# A nanobody against a DUF4332 domain-containing protein

The starting design is a 121-residue nanobody (VHH) set against a DUF4332 domain-containing protein from Candidatus Woesearchaeota. Nothing here is measured in the laboratory: all structures and effects on binding are model predictions.

Target: MNILKINTLAEAEKAMKEIGVSTEGIEQMKKKAIHKVIKLKGLDIRAANILKQQILSIGGDLACSKKASMLKGNKTDAILMGTLKQYEQLIPKLEKQPYGLQKIKEKLKSILI

Starting nanobody: EVQLVESGGGTVQPGGSLRLSCEVSGTLSSRYVLGWDRQAPGKQRELVATIDIEGDTDYADSVKGRFAISRDKDKNTVYLEMNNLKPEDTAVYYCDVFQLPRARPTFISSWGQGTQVTVSS

Predicted structure:
């Protein structure tokens, strides 16, 4: 087995084409091959906990302090972890969420471009 | 289910003071934060102040030094003391609670009907 260095959708698509994955299969899967780790600064503590619960439900994760996970304090930094496919699935889950999550939703959209 | 009832809003002149009260009824989970948000007409709802289960407070930069949040656990009441009020403080003020029950993925966000604060120039 070989570890591949795949950093872009184009690289993922090329690797999948080389082994004979169908066009439809590539469209379904290529976003699963790209993982992004995103630093979020100064989140409302409620927003961070909502975001953690939503990304966990689709197989990603969010790292925050123990204080933040216990709703202690009012702001927190966080590290969001997931594939581009998971972020695509996260966006509609944030559509009507409060506490500044509309801004986070829009930033995630820009990353997916 | 948690219910929140705000009171103490009104009209004051610039530089005036008001004290908002929020009566909290029902059972809170083991993880929650209480707070005050506000919304002026045509504007986004914004955080004003929060108080956590340990009594630690935080404030929006726009109200620091002028507003004070506090809680009376015996009466299950949250207060917002507002001093040196400015026209830009005019808004509907909402008491809220955010809860994280132990089950995943869940959260509960509750707020009352709000109380109007008007600072007339």
């Amino acid at each position: 087995m070989n570890i591949l260095k795949i950093n872009t959708l184009a690289e993922a698509e090329k690797a999948m084409k080389e082994i004979g994955v169908s066009t439809e299969g590539i469209e379904q899967m290529k976003k699963k091959a790209i993982h992004k780790v995103i630093k979020l600064k100064g989140l409302d503590i409620r927003a961070a906990n909502i975001l953690k619960q939503q990304i966990l439900s689709i197989g990603g994760d969010l790292a925050c302090s123990k204080k933040a996970s216990m709703l202690k304090g009012n702001k927190t930094d966080a590290i969001l972890m997931g594939t581009l496919k998971q972020y695509e699935q996260l966006i509609p889950k944030l559509e009507k969420q409060p506490y500044g999550l509309q801004k986070i939703k829009e930033k995630l959209k820009s990353i997916l471009i | 289910e948690v219910q929140l009832v705000e009171s103490g809003g009104g009209t004051v002149q610039p530089g005036g003071s008001l004290r908002l009260s929020c009566e909290v009824s029902g059972t809170l989970s083991s993880r929650y934060v209480l707070g005050w948000d506000r919304q002026a007409p045509g504007k986004q709802r914004e955080l004003v102040a929060t108080i956590d289960i340990e009594g630690d407070t935080d404030y929006a930069d726009s109200v620091k030094g002028r507003f004070a949040i506090s809680r009376d656990k015996d009466k299950n009441t949250v207060y917002l003391e507002m001093n040196n009020l400015k026209p830009e403080d005019t808004a509907v003020y909402y008491c809220d609670v955010f809860q994280l029950p132990r089950a995943r993925p869940t959260f509960i966000s509750s707020w009352g009907q709000g109380t109007q604060v008007t600072v007339s120039s």

Numbering runs sequentially along each chain, without an antibody scheme. The binder's Asp37 (framework) and Asp96 (CDR3) form salt bridges with target Arg46. In CDR3, Phe98 lies against target Arg46, Asn49, Ile50, Leu71 and Tyr99, and Ser109 hydrogen-bonds to that tyrosine. CDR2 follows the target loop from Lys72 to Asn74, while Arg31 in CDR1 bonds to the backbone of target Ser69.

Every replacement is in the binder. Each candidate is built on and compared with the running best, initially the starting design, and its replacements are kept only if it does better.

## Across the three CDRs

Q: What does p.Val33Leu + p.Asp58Ser + p.Thr106Leu do?

A: It is predicted to boost binding and becomes the running best. In CDR1, Val33 touches only target Arg46, whereas the longer leucine also reaches Ile45 and Leu71, plausibly burying more hydrophobic surface. Ser58 in CDR2 adds a hydrogen bond to target Asn74, and Leu106 in CDR3 settles against target Gln53. No single replacement can be credited.

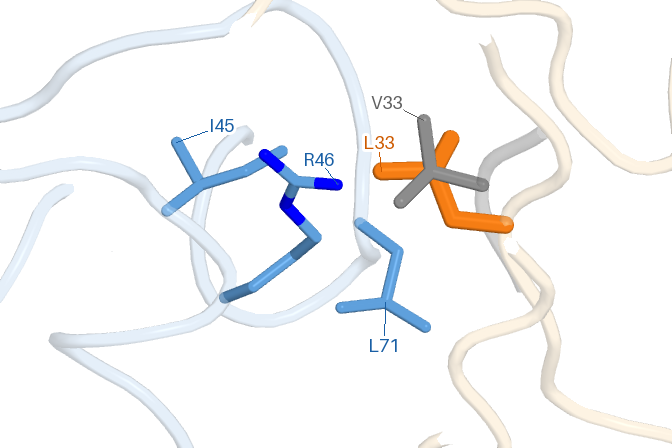
p.Val33Leu beside target Ile45, Arg46 and Leu71, with the old side chain gray, the new one orange and target residues blue. Throughout, dashed lines are the polar contacts of just the one model drawn; the text follows the consensus of the predictions, so the two can differ.

Q: How does p.Glu54Asp + p.Pro105Asn fare?

A: The modelled interface improves, and both replacements are carried forward. The shorter acid at CDR2 position 54 keeps the salt bridge to target Lys72. Asn105 makes a backbone hydrogen bond to target Gln53 where proline has no stable contact, perhaps because losing the ring frees the CDR3 backbone.

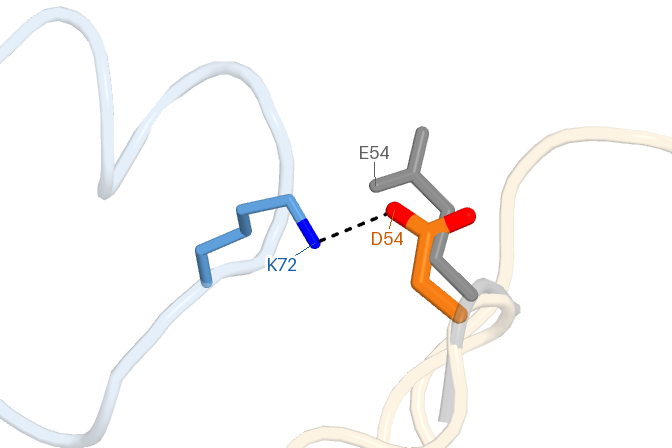
p.Glu54Asp with target Lys72.

Q: What follows from p.Leu33Asn + p.Leu106Phe + p.Phe107Gln?

A: Predicted binding is sharply reduced. Asn33 bonds to the backbone of target Leu71 but leaves Ile45 and Arg46. Phe106 swaps packing on target Gln53 for a backbone bond. Gln107 gains target Ile50 and a bond to Gln54, yet gives up the phenyl ring's packing against Asn49, Gln53 and Leu71. The new polar contacts seem poor compensation for lost packing.

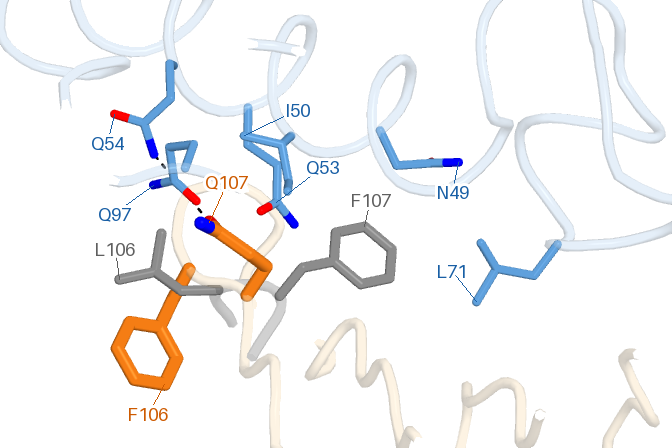
p.Phe107Gln + p.Leu106Phe among target Asn49, Ile50, Gln53, Gln54 and Leu71.

Q: And p.Tyr32Arg + p.Asn105Ile + p.Phe107Gly?

A: This candidate is predicted to diminish binding. CDR1 position 32 only grazes target Leu71 either way. Ile105 loses the backbone bond to target Gln53, and Gly107, lacking a side chain, holds no lasting contact. Removing the ring is a plausible cause.

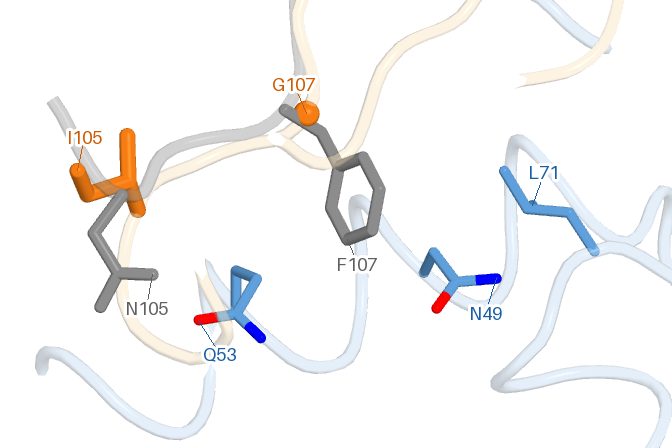
p.Phe107Gly + p.Asn105Ile near target Asn49, Gln53 and Leu71.

Q: What happens with p.Leu33Asn + p.Ser58Asp?

A: The modelled interface deteriorates badly. Asn33 again bonds to the target backbone at Leu71 while abandoning leucine's hydrophobic contacts. Asp58 still touches target Asn74, but without serine's hydrogen bond. Asparagine is close to leucine in size, so its polarity may be the problem.

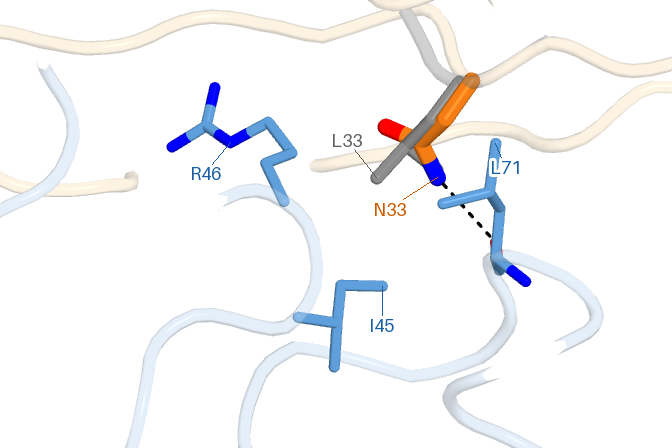
p.Leu33Asn beside target Ile45, Arg46 and Leu71.

## CDR3 and its neighbours

Q: How does p.Leu106Arg + p.Ser109His compare?

A: Predicted binding is reduced. Arg106 scarcely reaches target Gln53, against which leucine rests. His109 lies against target Pro98 and Tyr99 but drops serine's hydrogen bond to the tyrosine. The backbone bond from binder Phe107 to target Gln53 also disappears.

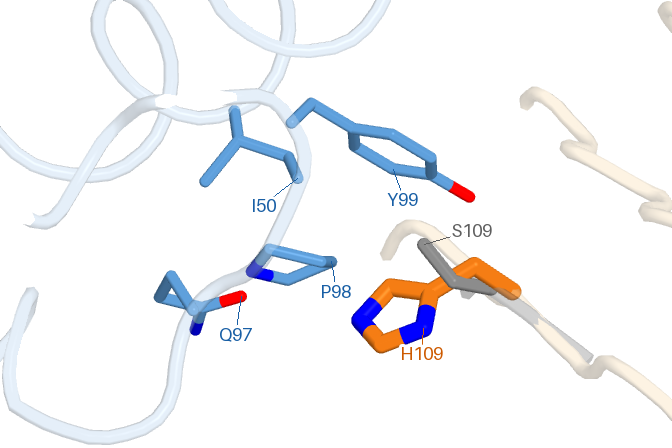
p.Ser109His with target Ile50, Gln97, Pro98 and Tyr99.

Q: What is the effect of p.Asp96Tyr + p.Phe98Met?

A: It is predicted to diminish binding greatly, and the nanobody shifts on the target. Neutral Tyr96 touches target Arg46 but cannot form aspartate's salt bridge, and the bond to Tyr99 goes too. Flexible Met98 keeps target Arg46, Ile50 and Leu71 while losing Asn49 and Tyr99. Both charge pairing and ring shape may matter here.

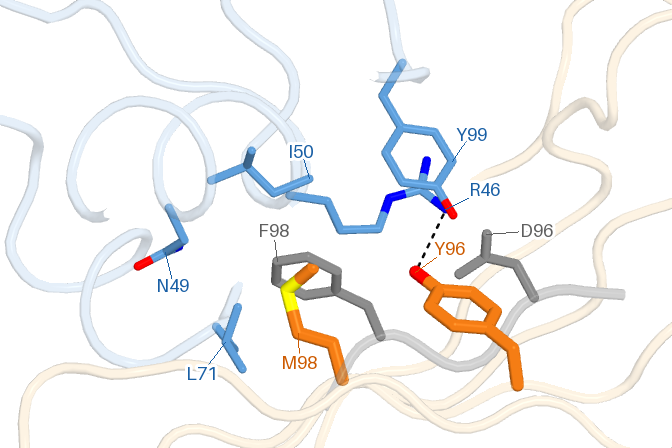
p.Phe98Met + p.Asp96Tyr among target Arg46, Asn49, Ile50, Leu71 and Tyr99.

Q: What about p.Leu33Asp + p.Tyr59Asp + p.Asn105Ala?

A: The modelled interface deteriorates severely. No reliable placement of the nanobody emerges, so new contacts cannot be read. In the running best, Leu33 meets target Ile45, Arg46 and Leu71, while Tyr59 (CDR2) and Asn105 make backbone bonds to target Asn74 and Gln53, respectively. Burying a charge at 33 could be costly, but that is conjecture.

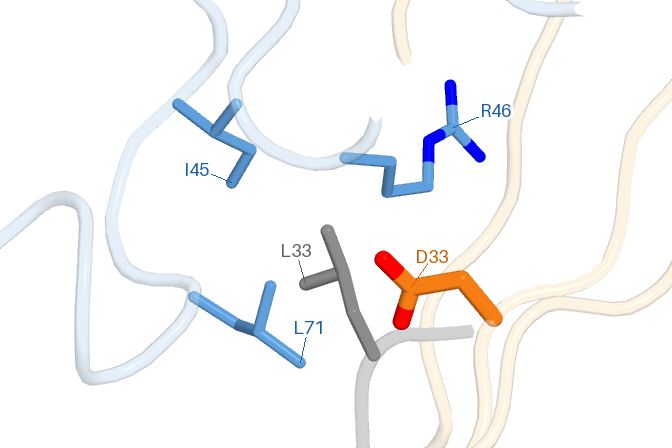
p.Leu33Asp with target Ile45, Arg46 and Leu71.

Q: How does p.Leu106Asn + p.Ser109Asn turn out?

A: Predicted binding falls. Asn106 drifts from target Gln53, and Asn109 only brushes target Pro98 and Tyr99, losing serine's hydrogen bond. Binder residues 105 and 107 also lose their backbone bonds to Gln53, suggesting that this stretch of CDR3 loosens.

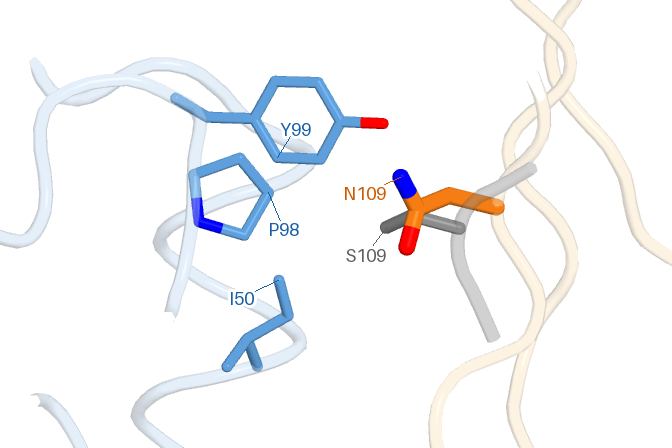
p.Ser109Asn near target Ile50, Pro98 and Tyr99.

Q: What comes of p.Leu33Gln + p.Phe98Asn + p.Ser109Tyr?

A: The modelled interface deteriorates. Gln33 trades hydrophobic packing for bonds to the target backbone at Leu71 and Gly73. Asn98 keeps target Arg46 and bonds to Tyr99, but leaves Asn49, Ile50 and Leu71. Tyr109 spreads across target Ile50, Pro98 and Tyr99 and bonds to Gln97, apparently too little to offset a more polar core.

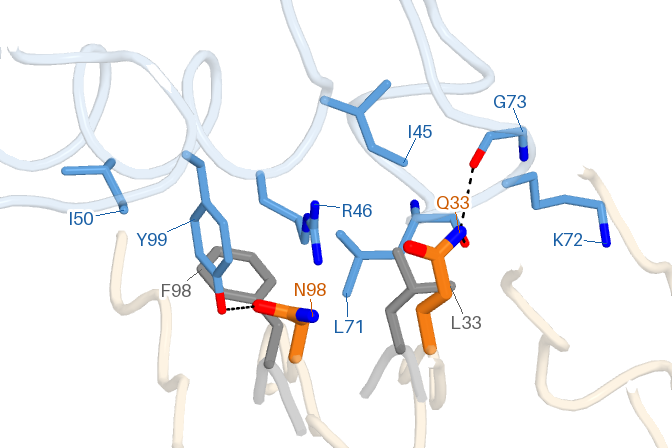
p.Phe98Asn + p.Leu33Gln with target Ile45, Arg46, Ile50, Leu71, Gly73 and Tyr99.

## Around the target's Lys72 loop

Q: What does p.Thr50Gln + p.Asp52Gln + p.Asp96Gln do?

A: Predicted binding is reduced. In CDR2, Gln50 loses threonine's bond to the backbone of target Gly73. Gln52 and Gln96 turn salt bridges with target Lys72 and Arg46, respectively, into neutral hydrogen bonds, and position 96 loses target Tyr99. An amide is probably a weaker partner for Arg46, though the causes cannot be separated.

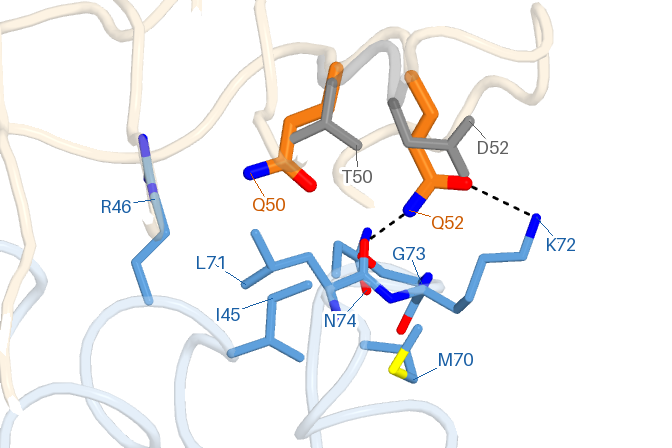
p.Asp52Gln + p.Thr50Gln beside target Arg46, Leu71, Lys72, Gly73 and Asn74.

Q: And p.Tyr32Trp + p.Tyr59His + p.Phe98Tyr?

A: Predicted binding drops steeply. Trp32 remains marginal to target Leu71, and His59 keeps the backbone bond to target Asn74. Tyr98 retains phenylalanine's partners except target Tyr99, while binder Thr50 and Ser58 lose contacts with the target loop. The added hydroxyl may fit poorly, but these modest changes do not explain so large a drop.

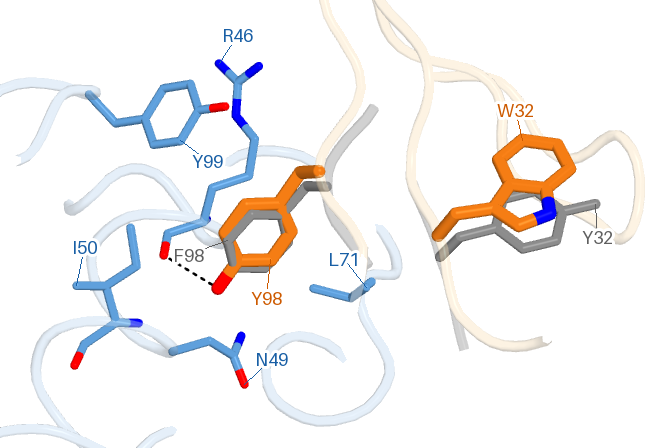
p.Phe98Tyr + p.Tyr32Trp with target Arg46, Asn49, Ile50, Leu71 and Tyr99.

Q: How does p.Ser58Asp + p.Ser109Asp fare?

A: It is predicted to diminish binding. Both aspartates keep the serines' hydrogen bonds, to target Asn74 and Tyr99 respectively, though binder Thr50 and Asn105 lose theirs. The direct contacts explain little. One possibility is the cost of stripping water from acids that gain no positive partner.

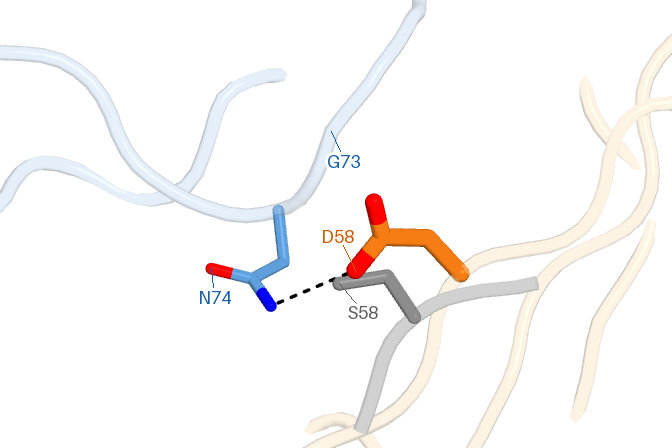
p.Ser58Asp beside target Gly73 and Asn74.

Q: What follows from p.Thr50Trp + p.Leu106Ile?

A: The modelled interface deteriorates. Ile106 rests against target Gln53 as leucine does. Trp50 leans on target Arg46 instead of bonding to the Gly73 backbone, and binder Leu47 and Ser58 lose packing against that loop. Together with the Gln50 candidate, this suggests that position 50 suits a small residue.

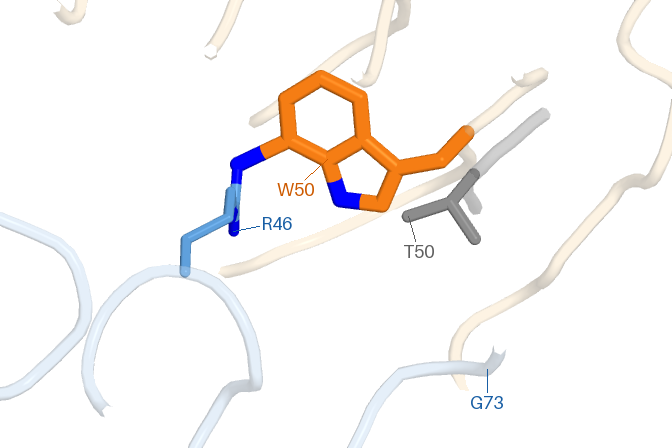
p.Thr50Trp with target Arg46 and Gly73.

Q: What happens with p.Asp52Ser + p.Asp56Glu?

A: Predicted binding is improved, making this the running best. Beforehand, both CDR2 aspartates form salt bridges with target Lys72, as does Asp54. Now Ser52 and Glu56 simply lie against that lysine, and the longer glutamate reaches target Lys67 for a new salt bridge. Spreading the acids between lysines may relieve crowding of negative charge.

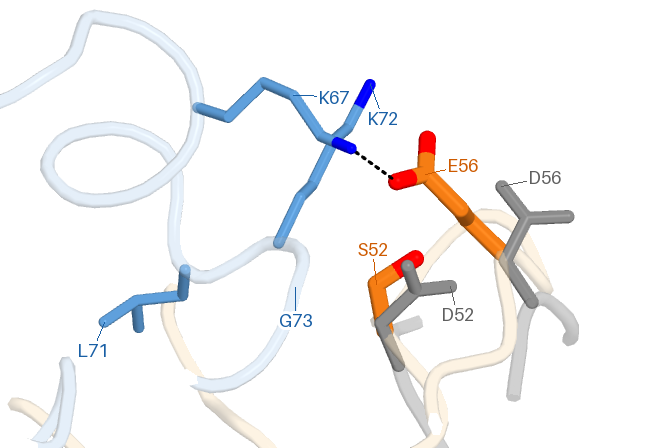
p.Asp56Glu + p.Asp52Ser with target Lys67, Leu71, Lys72 and Gly73.

## The hydrophobic patch and the CDR3 rim

Q: How does p.Leu33Phe + p.Ser58Asn compare?

A: It is predicted to diminish binding drastically, and the model finds no dependable docking position. Phenylalanine may be too bulky for leucine's place among target Ile45, Arg46 and Leu71. Asn58 could equally disturb serine's fit against target Gly73 and Asn74.

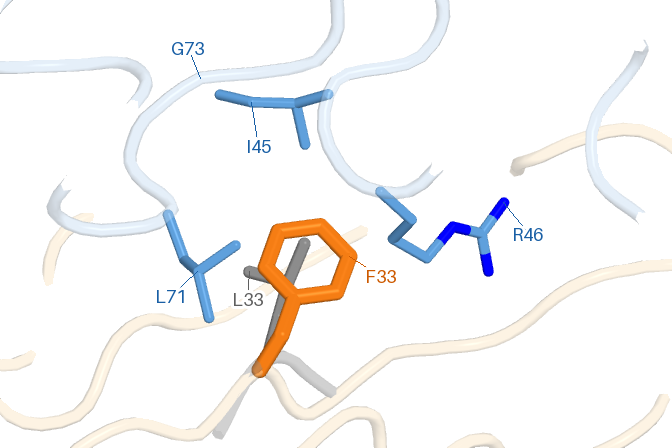
p.Leu33Phe near target Ile45, Arg46, Leu71 and Gly73.

Q: What about p.Arg104Thr + p.Phe107Tyr + p.Ser109Asp?

A: Predicted binding is reduced. CDR3 position 104 has no persistent target contact either way. Tyr107 leaves target Asn49, Gln53 and Leu71 for Gln97, while Asp109 keeps its bond to target Tyr99 but not its packing. Displacement of the ring is a likely contributor.

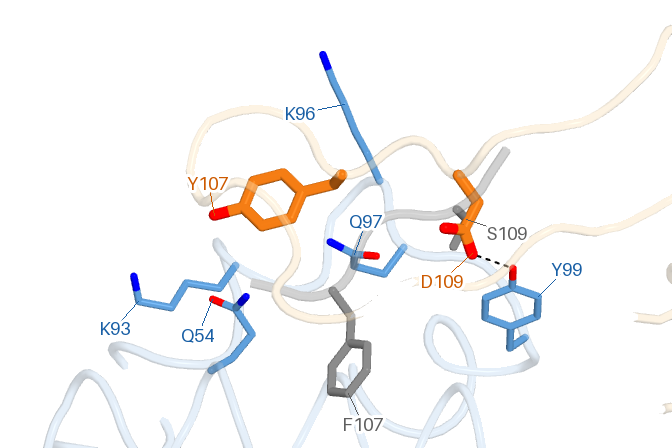
p.Phe107Tyr + p.Ser109Asp near target Gln54, Lys96, Gln97 and Tyr99, with the old binder laid onto the new pose.

Q: What is the effect of p.Arg31Lys + p.Phe107Tyr + p.Ser109Asp?

A: The modelled interface deteriorates. Lys31 preserves arginine's bond to the target Ser69 backbone and adds packing against Met70 and Leu71. Tyr107 and Asp109, however, both lose stable contact with the target. Recurring in both candidates, this pair is the likelier cause.

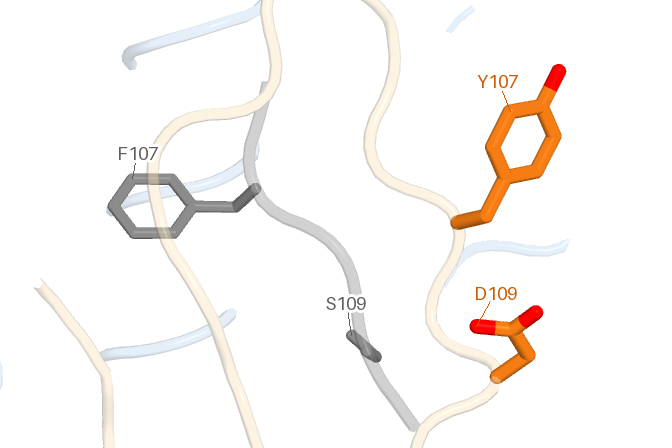
p.Phe107Tyr + p.Ser109Asp, with the old binder laid onto the new pose and no target residue close enough to draw.

Q: How does p.Leu100Tyr + p.Leu106Tyr turn out?

A: Predicted binding is essentially unchanged, so the running best stands. In CDR3, Tyr100 packs against and hydrogen-bonds to target Gln53, which leucine only skims. Position 106 is by now peripheral with either side chain. An extra bond at the rim may gain little over bonding to water.

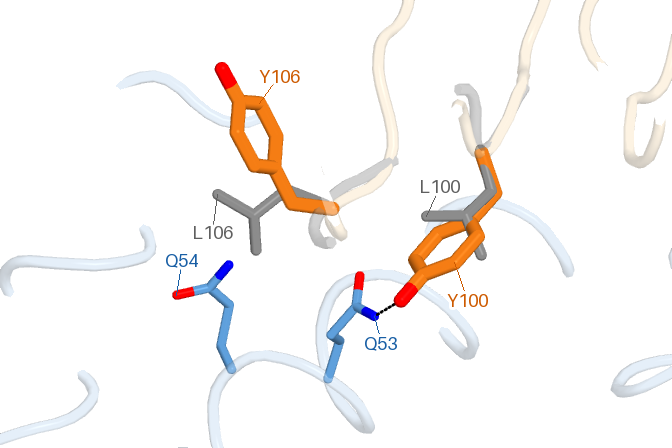
p.Leu100Tyr + p.Leu106Tyr beside target Gln53 and Gln54.

## What this target wants from a binder

The best design carries p.Val33Leu + p.Asp52Ser + p.Glu54Asp + p.Asp56Glu + p.Asp58Ser + p.Pro105Asn + p.Thr106Leu. Its interface is confidently modelled, and its predicted binding is greatly improved over the start.

Final nanobody: EVQLVESGGGTVQPGGSLRLSCEVSGTLSSRYLLGWDRQAPGKQRELVATISIDGETSYADSVKGRFAISRDKDKNTVYLEMNNLKPEDTAVYYCDVFQLPRARNLFISSWGQGTQVTVSS

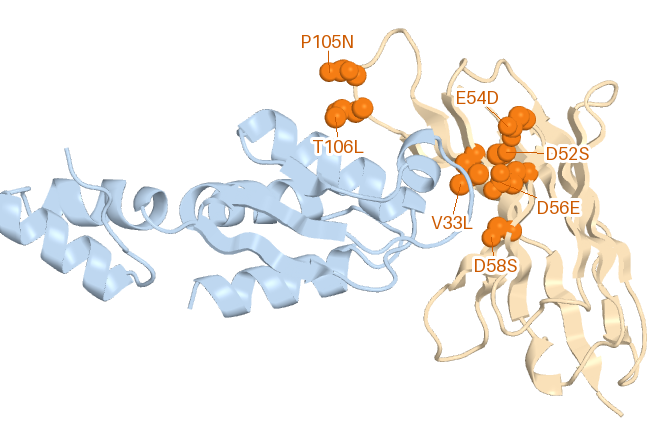
The whole final complex, with the target pale blue, the binder pale orange and side chains that differ from the start as orange spheres.

The predictions favor a hydrophobic core around target Ile45, Ile50 and Leu71, with a medium aliphatic leucine at binder position 33 and phenylalanines at 98 and 107. They favor acids facing positive partners: binder Asp37 and Asp96 at target Arg46, Asp54 at Lys72, and Glu56 at Lys67. Small hydroxyl side chains suit binder positions 50, 52 and 58 along the target's Lys72 loop, and 109 beside target Tyr99. Backbone bonds from binder residues 105 and 107 hold target Gln53.

The predictions disfavor polar or aromatic residues at binder position 33, any tested departure from phenylalanine at 98 or 107, bulk at 50, loss of the charge at 96, and unpaired acids at 58 and 109. Because every candidate combines replacements, these preferences are inferences from the overall pattern.